Substitutions in a minibinder against Cas2 from Elusimicrobiota

The surface this binder covers is the exposed edge of a beta sheet, with the adjoining sheet face and nearby loops and helices, on the CRISPR-associated endoribonuclease Cas2 from Elusimicrobiota. The 72-residue minibinder pairs its second strand with that edge and lays its first helix across the face. All structures here are computer models, and the effects on binding are predicted from them rather than measured.

Target sequence: MISKYKAMWVLIAFDLPVLTQKQRRIASSFREYLKNIGFIMLQKSIYCYYACTKERSDSVEKDIKKHIPDNGHISVLFLTDRMFSMTKNYYGKLKVDISQPELFDNLL

Starting binder: MKEKSLSFEAPPDGFEVYVRTYSKGSDDRRYRNLREAARIIAMLFGLESDSSEEEVERQADRIFRRFLEAYR

Structure prediction before any mutation:
């Protein structure tokens, strides 16, 4: 159970088929959808979102469930601030200071 | 749509990690997504900032085996 008083990161790790042109368009649209609702790309198939509250993270997950593409496999990970800031030094260029709350203040 | 939930405890003074997976239609790639999630958790969880890539991959394999046990 995730504490309701602790901010959390929501990570999406997904695997979508991309063999056909239609499949590639669907995968591209899903990535744009994630960016449009506030996710930031960490890697090609891994996106993150900083949720200030549990209610926000639950709302985001509910929205993602409605948008899962056909033949898609999606993992939603819920992590605390403390974990994500500990990984800041491991990822070099992937770590745009996203562990800083000020970076995401305008998402609230 | 198939839905599975998994959680496990971080170090004693740490946190819980929740993972929910969603699959729609035919899906012969379910384990690729779980392995990548395990790698992310290994990088976030319990490792020193100077851990080698090999250490990260070993921990990821350990976590991935936990996922497989939960999904059997």
């Amino acid at each position: 159970m995730i504490s309701k008083y602790k901010a959390m990161w929501v990570l999406i790790a997904f695997d979508l088929p991309v063999l056909t042109q239609k499949q590639r368009r669907i995968a591209s649209s899903f990535r744009e959808y994630l960016k449009n609702i506030g996710f930031i790309m960490l890697q090609k198939s891994i996106y993150c979102y900083y949720a200030c509250t549990k209610e926000r993270s639950d709302s985001v997950e509910k929205d993602i469930k409605k948008h899962i593409p056909d033949n898609g496999h999606i993992s939603v990970l819920f992590l605390t601030d403390r974990m994500f800031s500990m990984t800041k030094n491991y990822y070099g260029k992937l770590k745009v200071d996203i562990s800083q709350p000020e970076l995401f203040d305008n998402l609230l | 749509m198939k839905e599975k939930s998994l959680s496990f405890e971080a170090p004693p003074d740490g946190f819980e990690v929740y993972v929910r997976t969603y699959s729609k239609g035919s899906d012969d790639r379910r384990y690729r997504n779980l392995r990548e999630a395990a790698r992310i958790i290994a990088m976030l969880f319990g490792l020193e900032s100077d851990s080698s890539e090999e250490e990260v991959e070993r921990q990821a394999d350990r976590i991935f085996r936990r996922f497989l046990e939960a999904y059997r």

Each trial makes substitutions in the template, meaning the best design so far, and is compared with it. Residues belong to the binder unless marked as the target's.

Trial 1 is R30T, in the first helix, where the arginine rests against target H73. For R30T, the model expects binding to rise, and the variant becomes the template. Threonine keeps that contact, although K24 loses its salt bridge to target D70 and R29 its packing against target D15. A short side chain is apparently enough beside this histidine, but the contacts don't explain the gain.

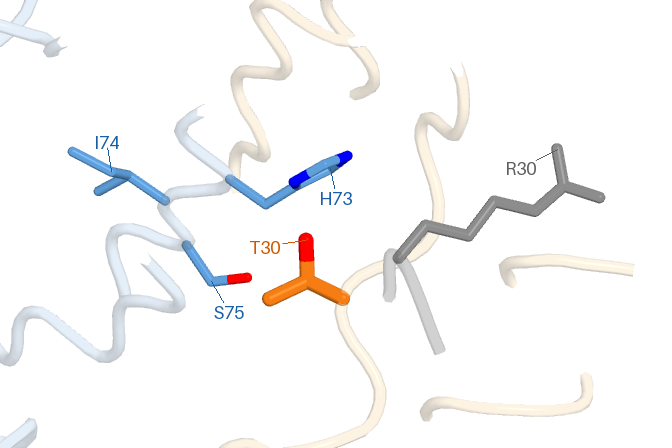
R30T near target H73, I74 and S75, with the old side chain gray, the new one orange and target residues blue. In every panel, a dashed line is a polar contact in that particular model; only those that persist from model to model count as bonds in the text.

Trial 2 combines V19L, Y22I and S49D. On the pairing strand, V19 grazes target S75 to L77, while Y22 hydrogen-bonds to target E61, lies against target K65, I68 and V76, and pairs with the backbone of target I74. S49, in the helix, brushes target N89 and K93. The prediction marks this as probably a far worse binder, so the template stays. No reliable bound arrangement emerges. Losing the tyrosine's ring and hydroxyl is a plausible cause, though not an isolated one.

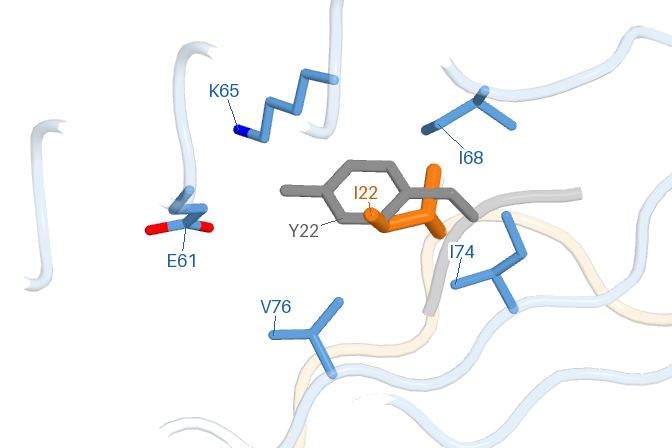
Y22I with target E61, K65, I68, I74 and V76.

Trial 3 makes G25A, E36R and M43E. G25, in the loop after the strand, skims target N71 to H73. In the helix, E36 just reaches target I46 and M43 leans on target L94. Binding-wise, the variant is predicted to be improved, and all three substitutions carry forward. A25 settles against target N71 and G72, making a backbone hydrogen bond to the latter. R36 hydrogen-bonds to target S45 and the backbone of target F14, and E43 to target Y90. Better polar pairing probably helps, but the credit can't be divided.

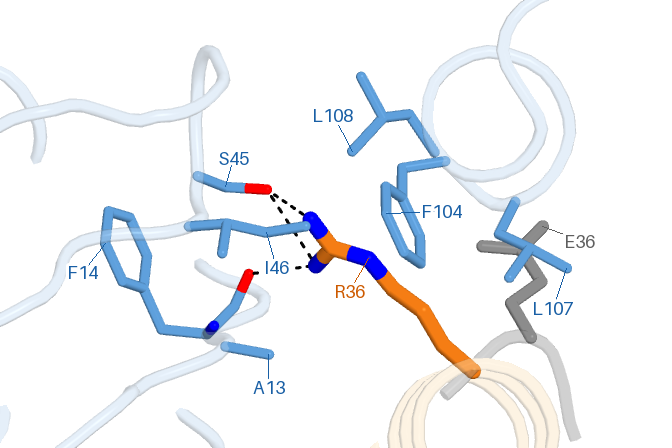
E36R with target A13, F14, S45 and I46, the old binder laid onto the new pose.

Trial 4 is A25T, replacing the alanine that sits against target N71 and G72. Compared with the template, it is predicted to reduce affinity sharply, and alanine stays. Threonine only grazes target G72, and the backbone hydrogen bond is gone. A beta-branched side chain may be too bulky to let the two loops come together.

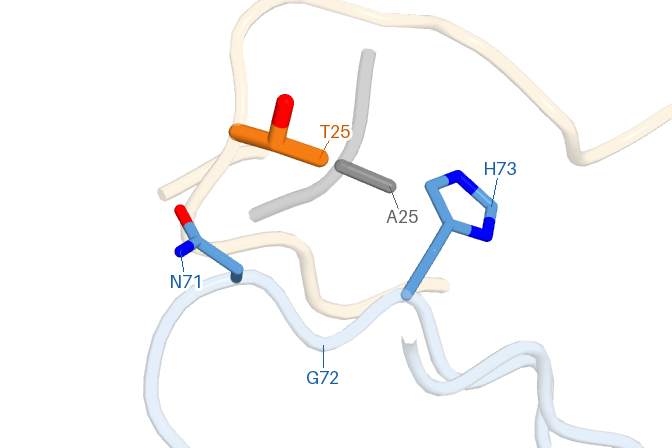
A25T beside target N71, G72 and H73.

Trial 5 is R32Q, at a helix arginine that forms a salt bridge with target D15. The model expects binding to fall steeply, so R32 is kept. Glutamine finds no lasting partner, and A25 loses its hold on target G72. The likely reason is that a shorter, neutral amide cannot replace the charge pairing with the aspartate.

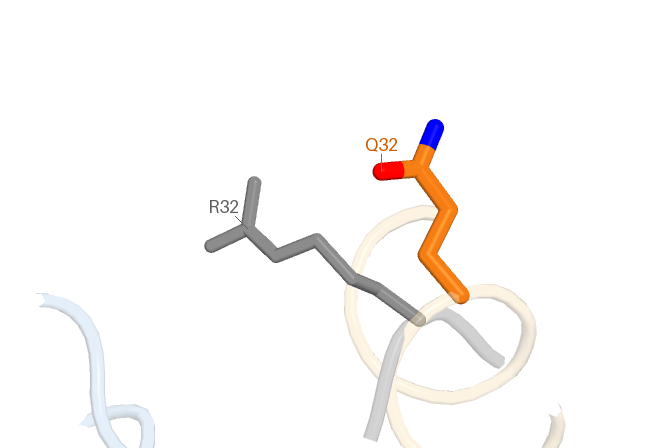
R32Q, the old binder laid onto the new pose, with no target residue near enough to draw.

Trial 6 is R20W, on the pairing strand. The arginine makes a salt bridge with target E61, touches target F78 and pairs with the backbone of target V76. By prediction this is probably a much poorer binder, and it is dropped. The model cannot place it with confidence. Tryptophan removes the charge, and its rigid ring may also obstruct the strand pairing.

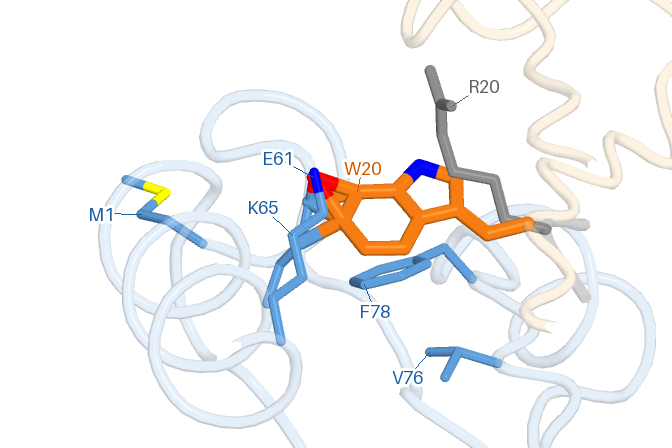
R20W among target E61, K65, V76 and F78.

Trial 7 combines V17L, R29L and R36M. V17, on the strand, nestles among target L77, L79 and M83. R29, early in the helix, forms a salt bridge with target D15 and hydrogen-bonds to the backbone of target L16 and N71, while R36 bonds to target F14 and S45. Modelled binding is severely impaired, and the template stands. L17 retains only target L77, L29 meets target H73, and M36 meets target A13. Nonpolar side chains cannot supply the arginines' hydrogen bonds, which probably contributes, as may a poorer fit at 17.

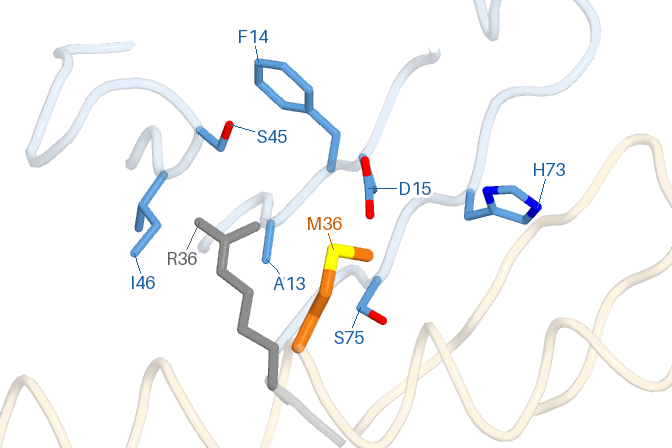
R36M with target A13, F14, D15, S45 and I46.

Trial 8 makes Y18T and T21L on the strand. Y18 lies against target M1, I2 and F78, and T21 against target H73 and S75. The pair is predicted to reduce affinity and is not kept. T18 preserves the packing and backbone bond with target F78 but no longer reaches the target's N-terminus, and L21 keeps only target S75. Thinner side-chain packing along the strand may be the cost.

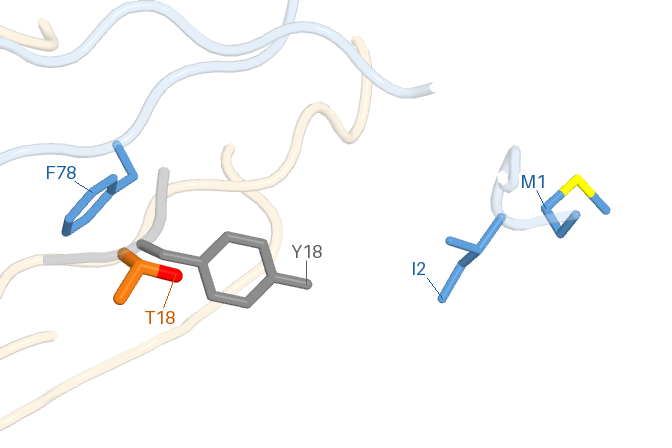
Y18T beside target M1, I2 and F78.

Trial 9 is R32K, again at the arginine paired with target D15. For this substitution, the model expects a large fall in binding, and arginine remains. Lysine makes only glancing contact with the aspartate, and R29 loses its bond to the backbone of target L16. Taken with R32Q, this suggests that positive charge alone is insufficient, and that the reach and forked shape of the guanidinium group matter.

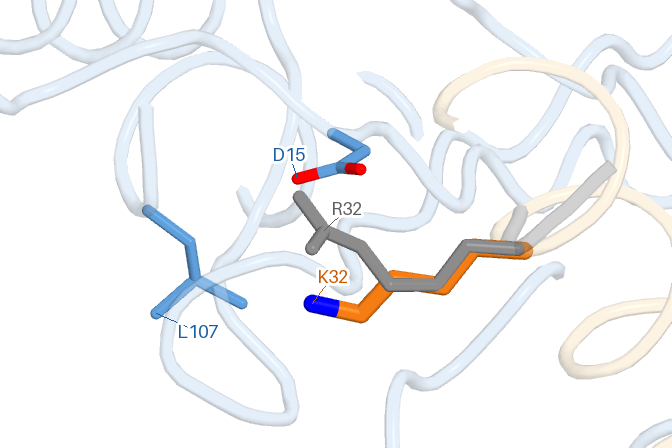
R32K with target D15 and L107.

Trial 10 pairs R29D with L47A. R29 engages target D15, L16, P17 and N71, while L47, far along the helix, rests on target Y90. The computed verdict is probably a far weaker binder, so neither is adopted. D29 has no stable contact, and A47 trades its packing for a backbone hydrogen bond to target K88. Repulsion from target D15 is a reasonable suspect, though the missing leucine could matter too.

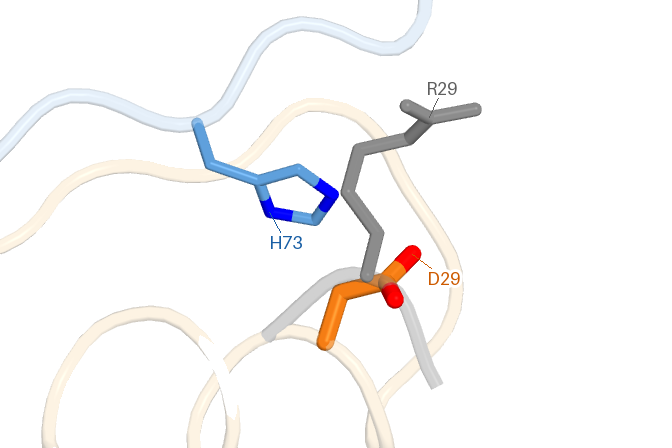
R29D and target H73, the old binder laid onto the new pose.

Trial 11 makes V17L and Y22R. V17 occupies the patch of target L77, L79 and M83, and Y22 spans target E61, K65, I68 and V76. In predicted binding, the variant is badly impaired, and the template is retained. There is no trustworthy pose to inspect. Arginine may be a poor stand-in for a ring beside target K65, but V17L also featured in an earlier large loss, so either could be responsible.

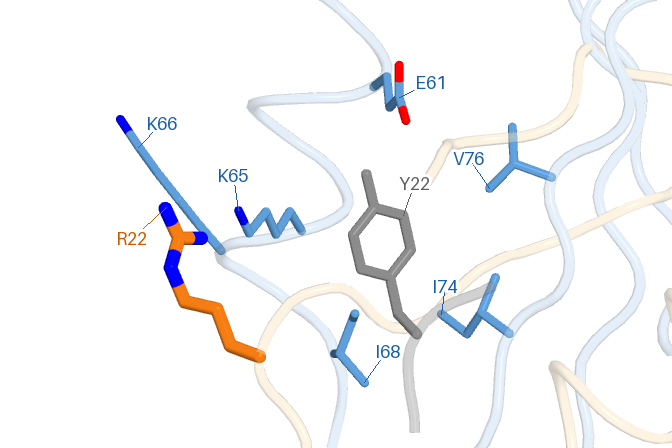
Y22R with target E61, K65, I68 and V76, the variant laid onto the earlier design's pose.

Trial 12 makes L34N and E48Q in the helix. L34 touches target H73, and E48 forms a salt bridge with target R82 while resting on target M86. Relative to the template, the pair is predicted to enhance affinity, and both carry forward. N34 hydrogen-bonds to target H73, and Q48 keeps target M86 without the salt bridge. The histidine may prefer a polar partner here, although neither substitution is tested alone.

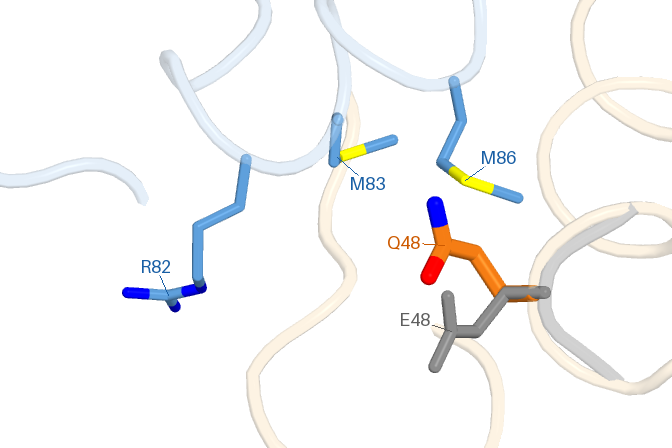
E48Q beside target R82, M83 and M86.

Trial 13 combines S26D, D28E and R62S. The backbone of S26, in the loop, bonds to target N71, whereas D28 in the first helix and R62 in the second have no regular target partner. The model expects binding to hold about level, and the template is unchanged. None of the new residues engages the target steadily, which suggests that these side chains, and the bond from position 26, contribute little.

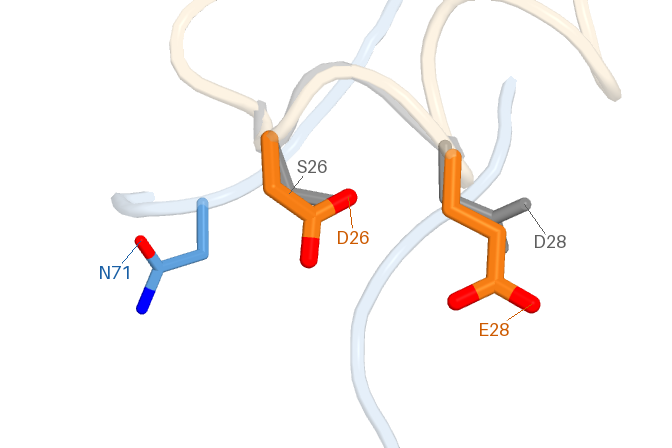
S26D and D28E with target N71.

Trial 14 makes E16L, E43K and Q48N. E16, on the strand, brushes target I2, F78 and M83, E43 bonds to target Y90, and Q48 touches target M86. The prediction reads as probably a neutral change, and it is not taken up. L16 now meets target T80, K43 meets target L107, and N48 stays on target M86. The bond to the tyrosine is either dispensable or offset by gains such as a restored salt bridge from K24 to target D70.

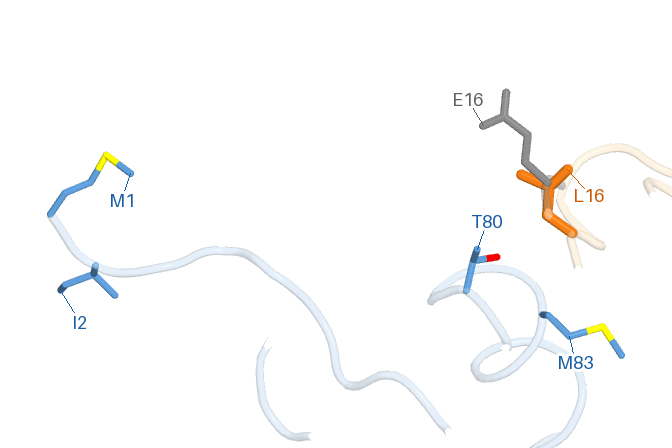
E16L with target M1, I2, T80 and M83.

Trial 15 is F15E with Q48I. F15, early in the strand, lies on target M83, and Q48 on target M86. As modelled, binding is essentially unchanged, so the template stays. E15 hydrogen-bonds to target T80, while I48 only skims target R82, M83 and M86. A new polar contact may be compensating for lost packing at this end of the interface.

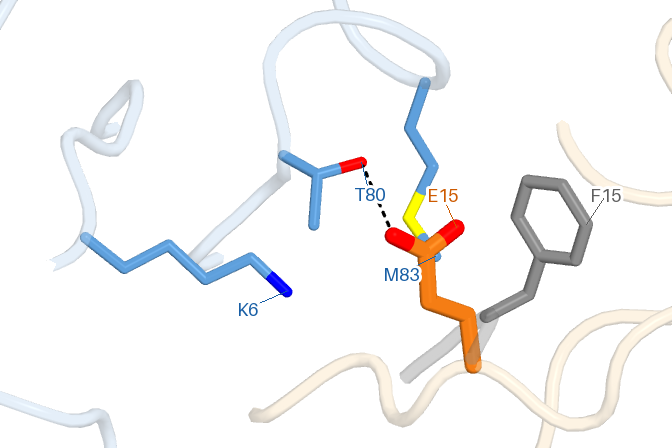
F15E near target K6, T80 and M83.

Trial 16 combines A25P, R29E and R32K. A25 makes a backbone bond with target G72, and both arginines pair with target D15. The set is predicted to reduce affinity greatly and is discarded. The model finds no convincing complex. Proline has no backbone NH and constrains the loop, glutamate brings like charge toward the aspartate, and R32K is already costly alone, so all three could contribute.

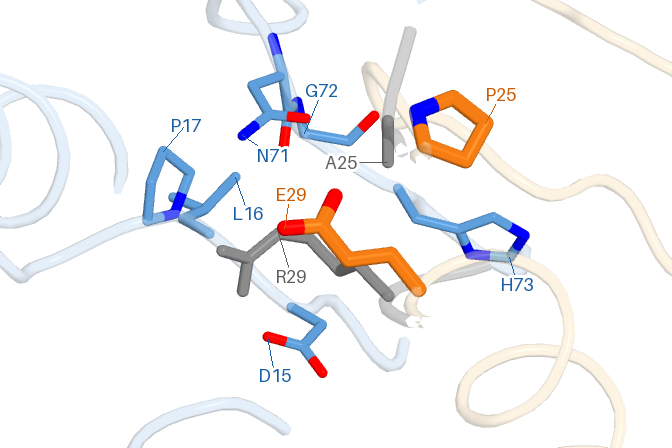
R29E and A25P with target D15, P17, N71 and G72, the variant laid onto the earlier design's pose.

Trial 17 makes V17I and Y31K. V17 sits among target L77, L79 and M83, and Y31, in the helix, has no consistent target contact. Here the model expects binding to drop a long way, and neither is kept. The binder's placement is too uncertain for contacts to explain this. The patch might be too snug for isoleucine, or Y31 might support the binder's own fold.

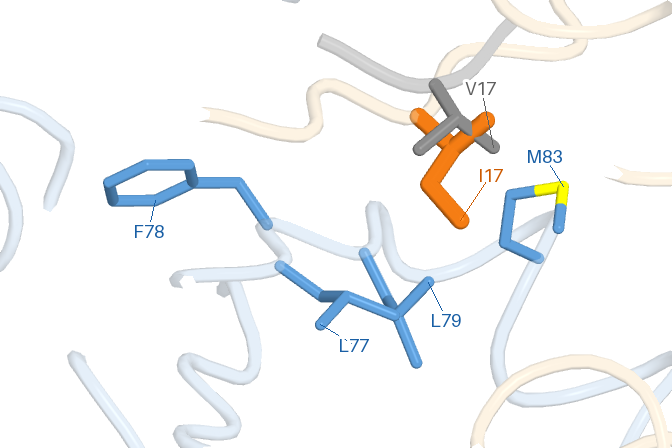
V17I with target L77, F78, L79 and M83.

Trial 18 combines T21I, R32H and F45M. T21 lies against target H73 and S75, R32 pairs with target D15, and F45, in the helix, touches target M83. This is predicted to be, in all likelihood, a much worse binder, and the template stands. I21 makes only faint contact, H32 and M45 have no steady partners, and R20 ends up near the like charge of target K65. Given the other results at 32, losing that arginine could be enough.

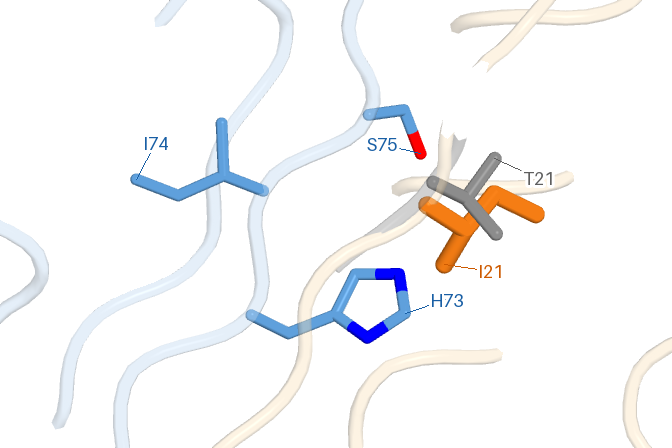
T21I beside target H73, I74 and S75.

Trial 19 makes E16I, I41M and Q48K. E16 lightly contacts target I2, F78 and M83, I41 reaches from the helix to target L77, and Q48 rests on target M86. Binding-wise, the variant is computed to be impaired, and it is set aside. M41 keeps target L77, but I16 and K48 hardly reach the target, and V17 loses target L77 and L79. A loosened hydrophobic patch may be the reason, with no single substitution clearly at fault.

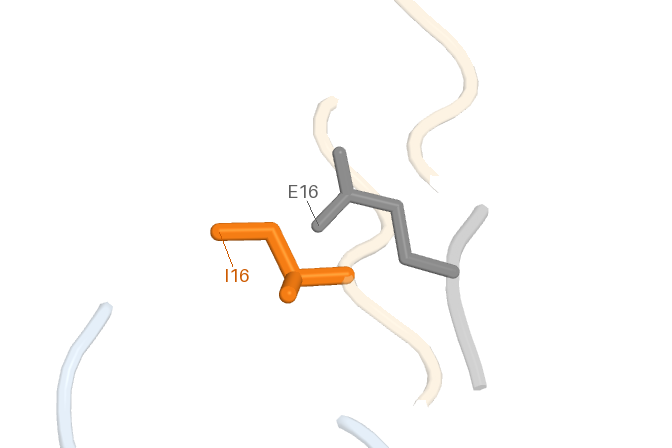
E16I, the old binder laid onto the new pose, with no target residue close enough to show.

The best design overall is the one from trial 12, carrying G25A, R30T, L34N, E36R, M43E and E48Q. It is predicted to bind far better than the start, and its interface is modelled with confidence.

Final binder: MKEKSLSFEAPPDGFEVYVRTYSKASDDRTYRNNRRAARIIAELFGLQSDSSEEEVERQADRIFRRFLEAYR

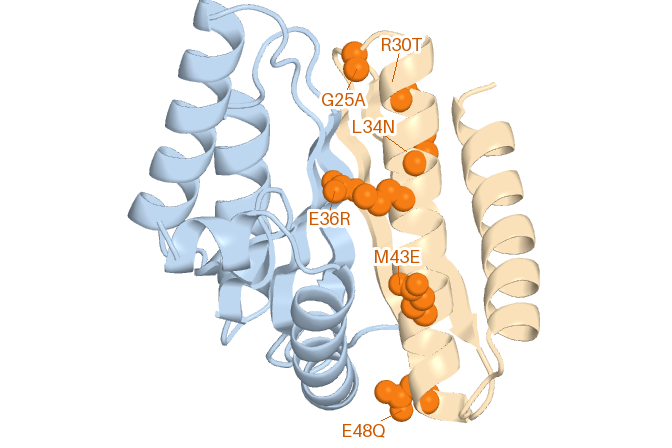
The whole final complex, with the target pale blue, the binder pale orange and side chains that differ from the start as orange spheres.

The predictions favor a binder that extends the target's sheet, pairing Y18, R20 and Y22 with the backbone of target F78, V76 and I74. Along that strand they favor arginine at 20 for target E61 and, on evidence from combined substitutions only, tyrosines at 18 and 22, threonine at 21 and a compact valine at 17 for the hydrophobic patch. The following loop does best with a small residue at 25, against target G72.

In the helix, they favor arginine at 32 facing target D15, and probably arginines at 29 and 36 to bond with the target's backbone nearby. Small polar residues at 30 and 34 appear to suit target H73. Positions 15, 16, 26, 28, 43, 48 and 62 accept at least some changes. The things to avoid, by these predictions, are replacing R32 even with lysine, a branched side chain at 25, tryptophan at 20, and combinations that remove Y22, enlarge V17 or put an acidic or nonpolar residue at 29.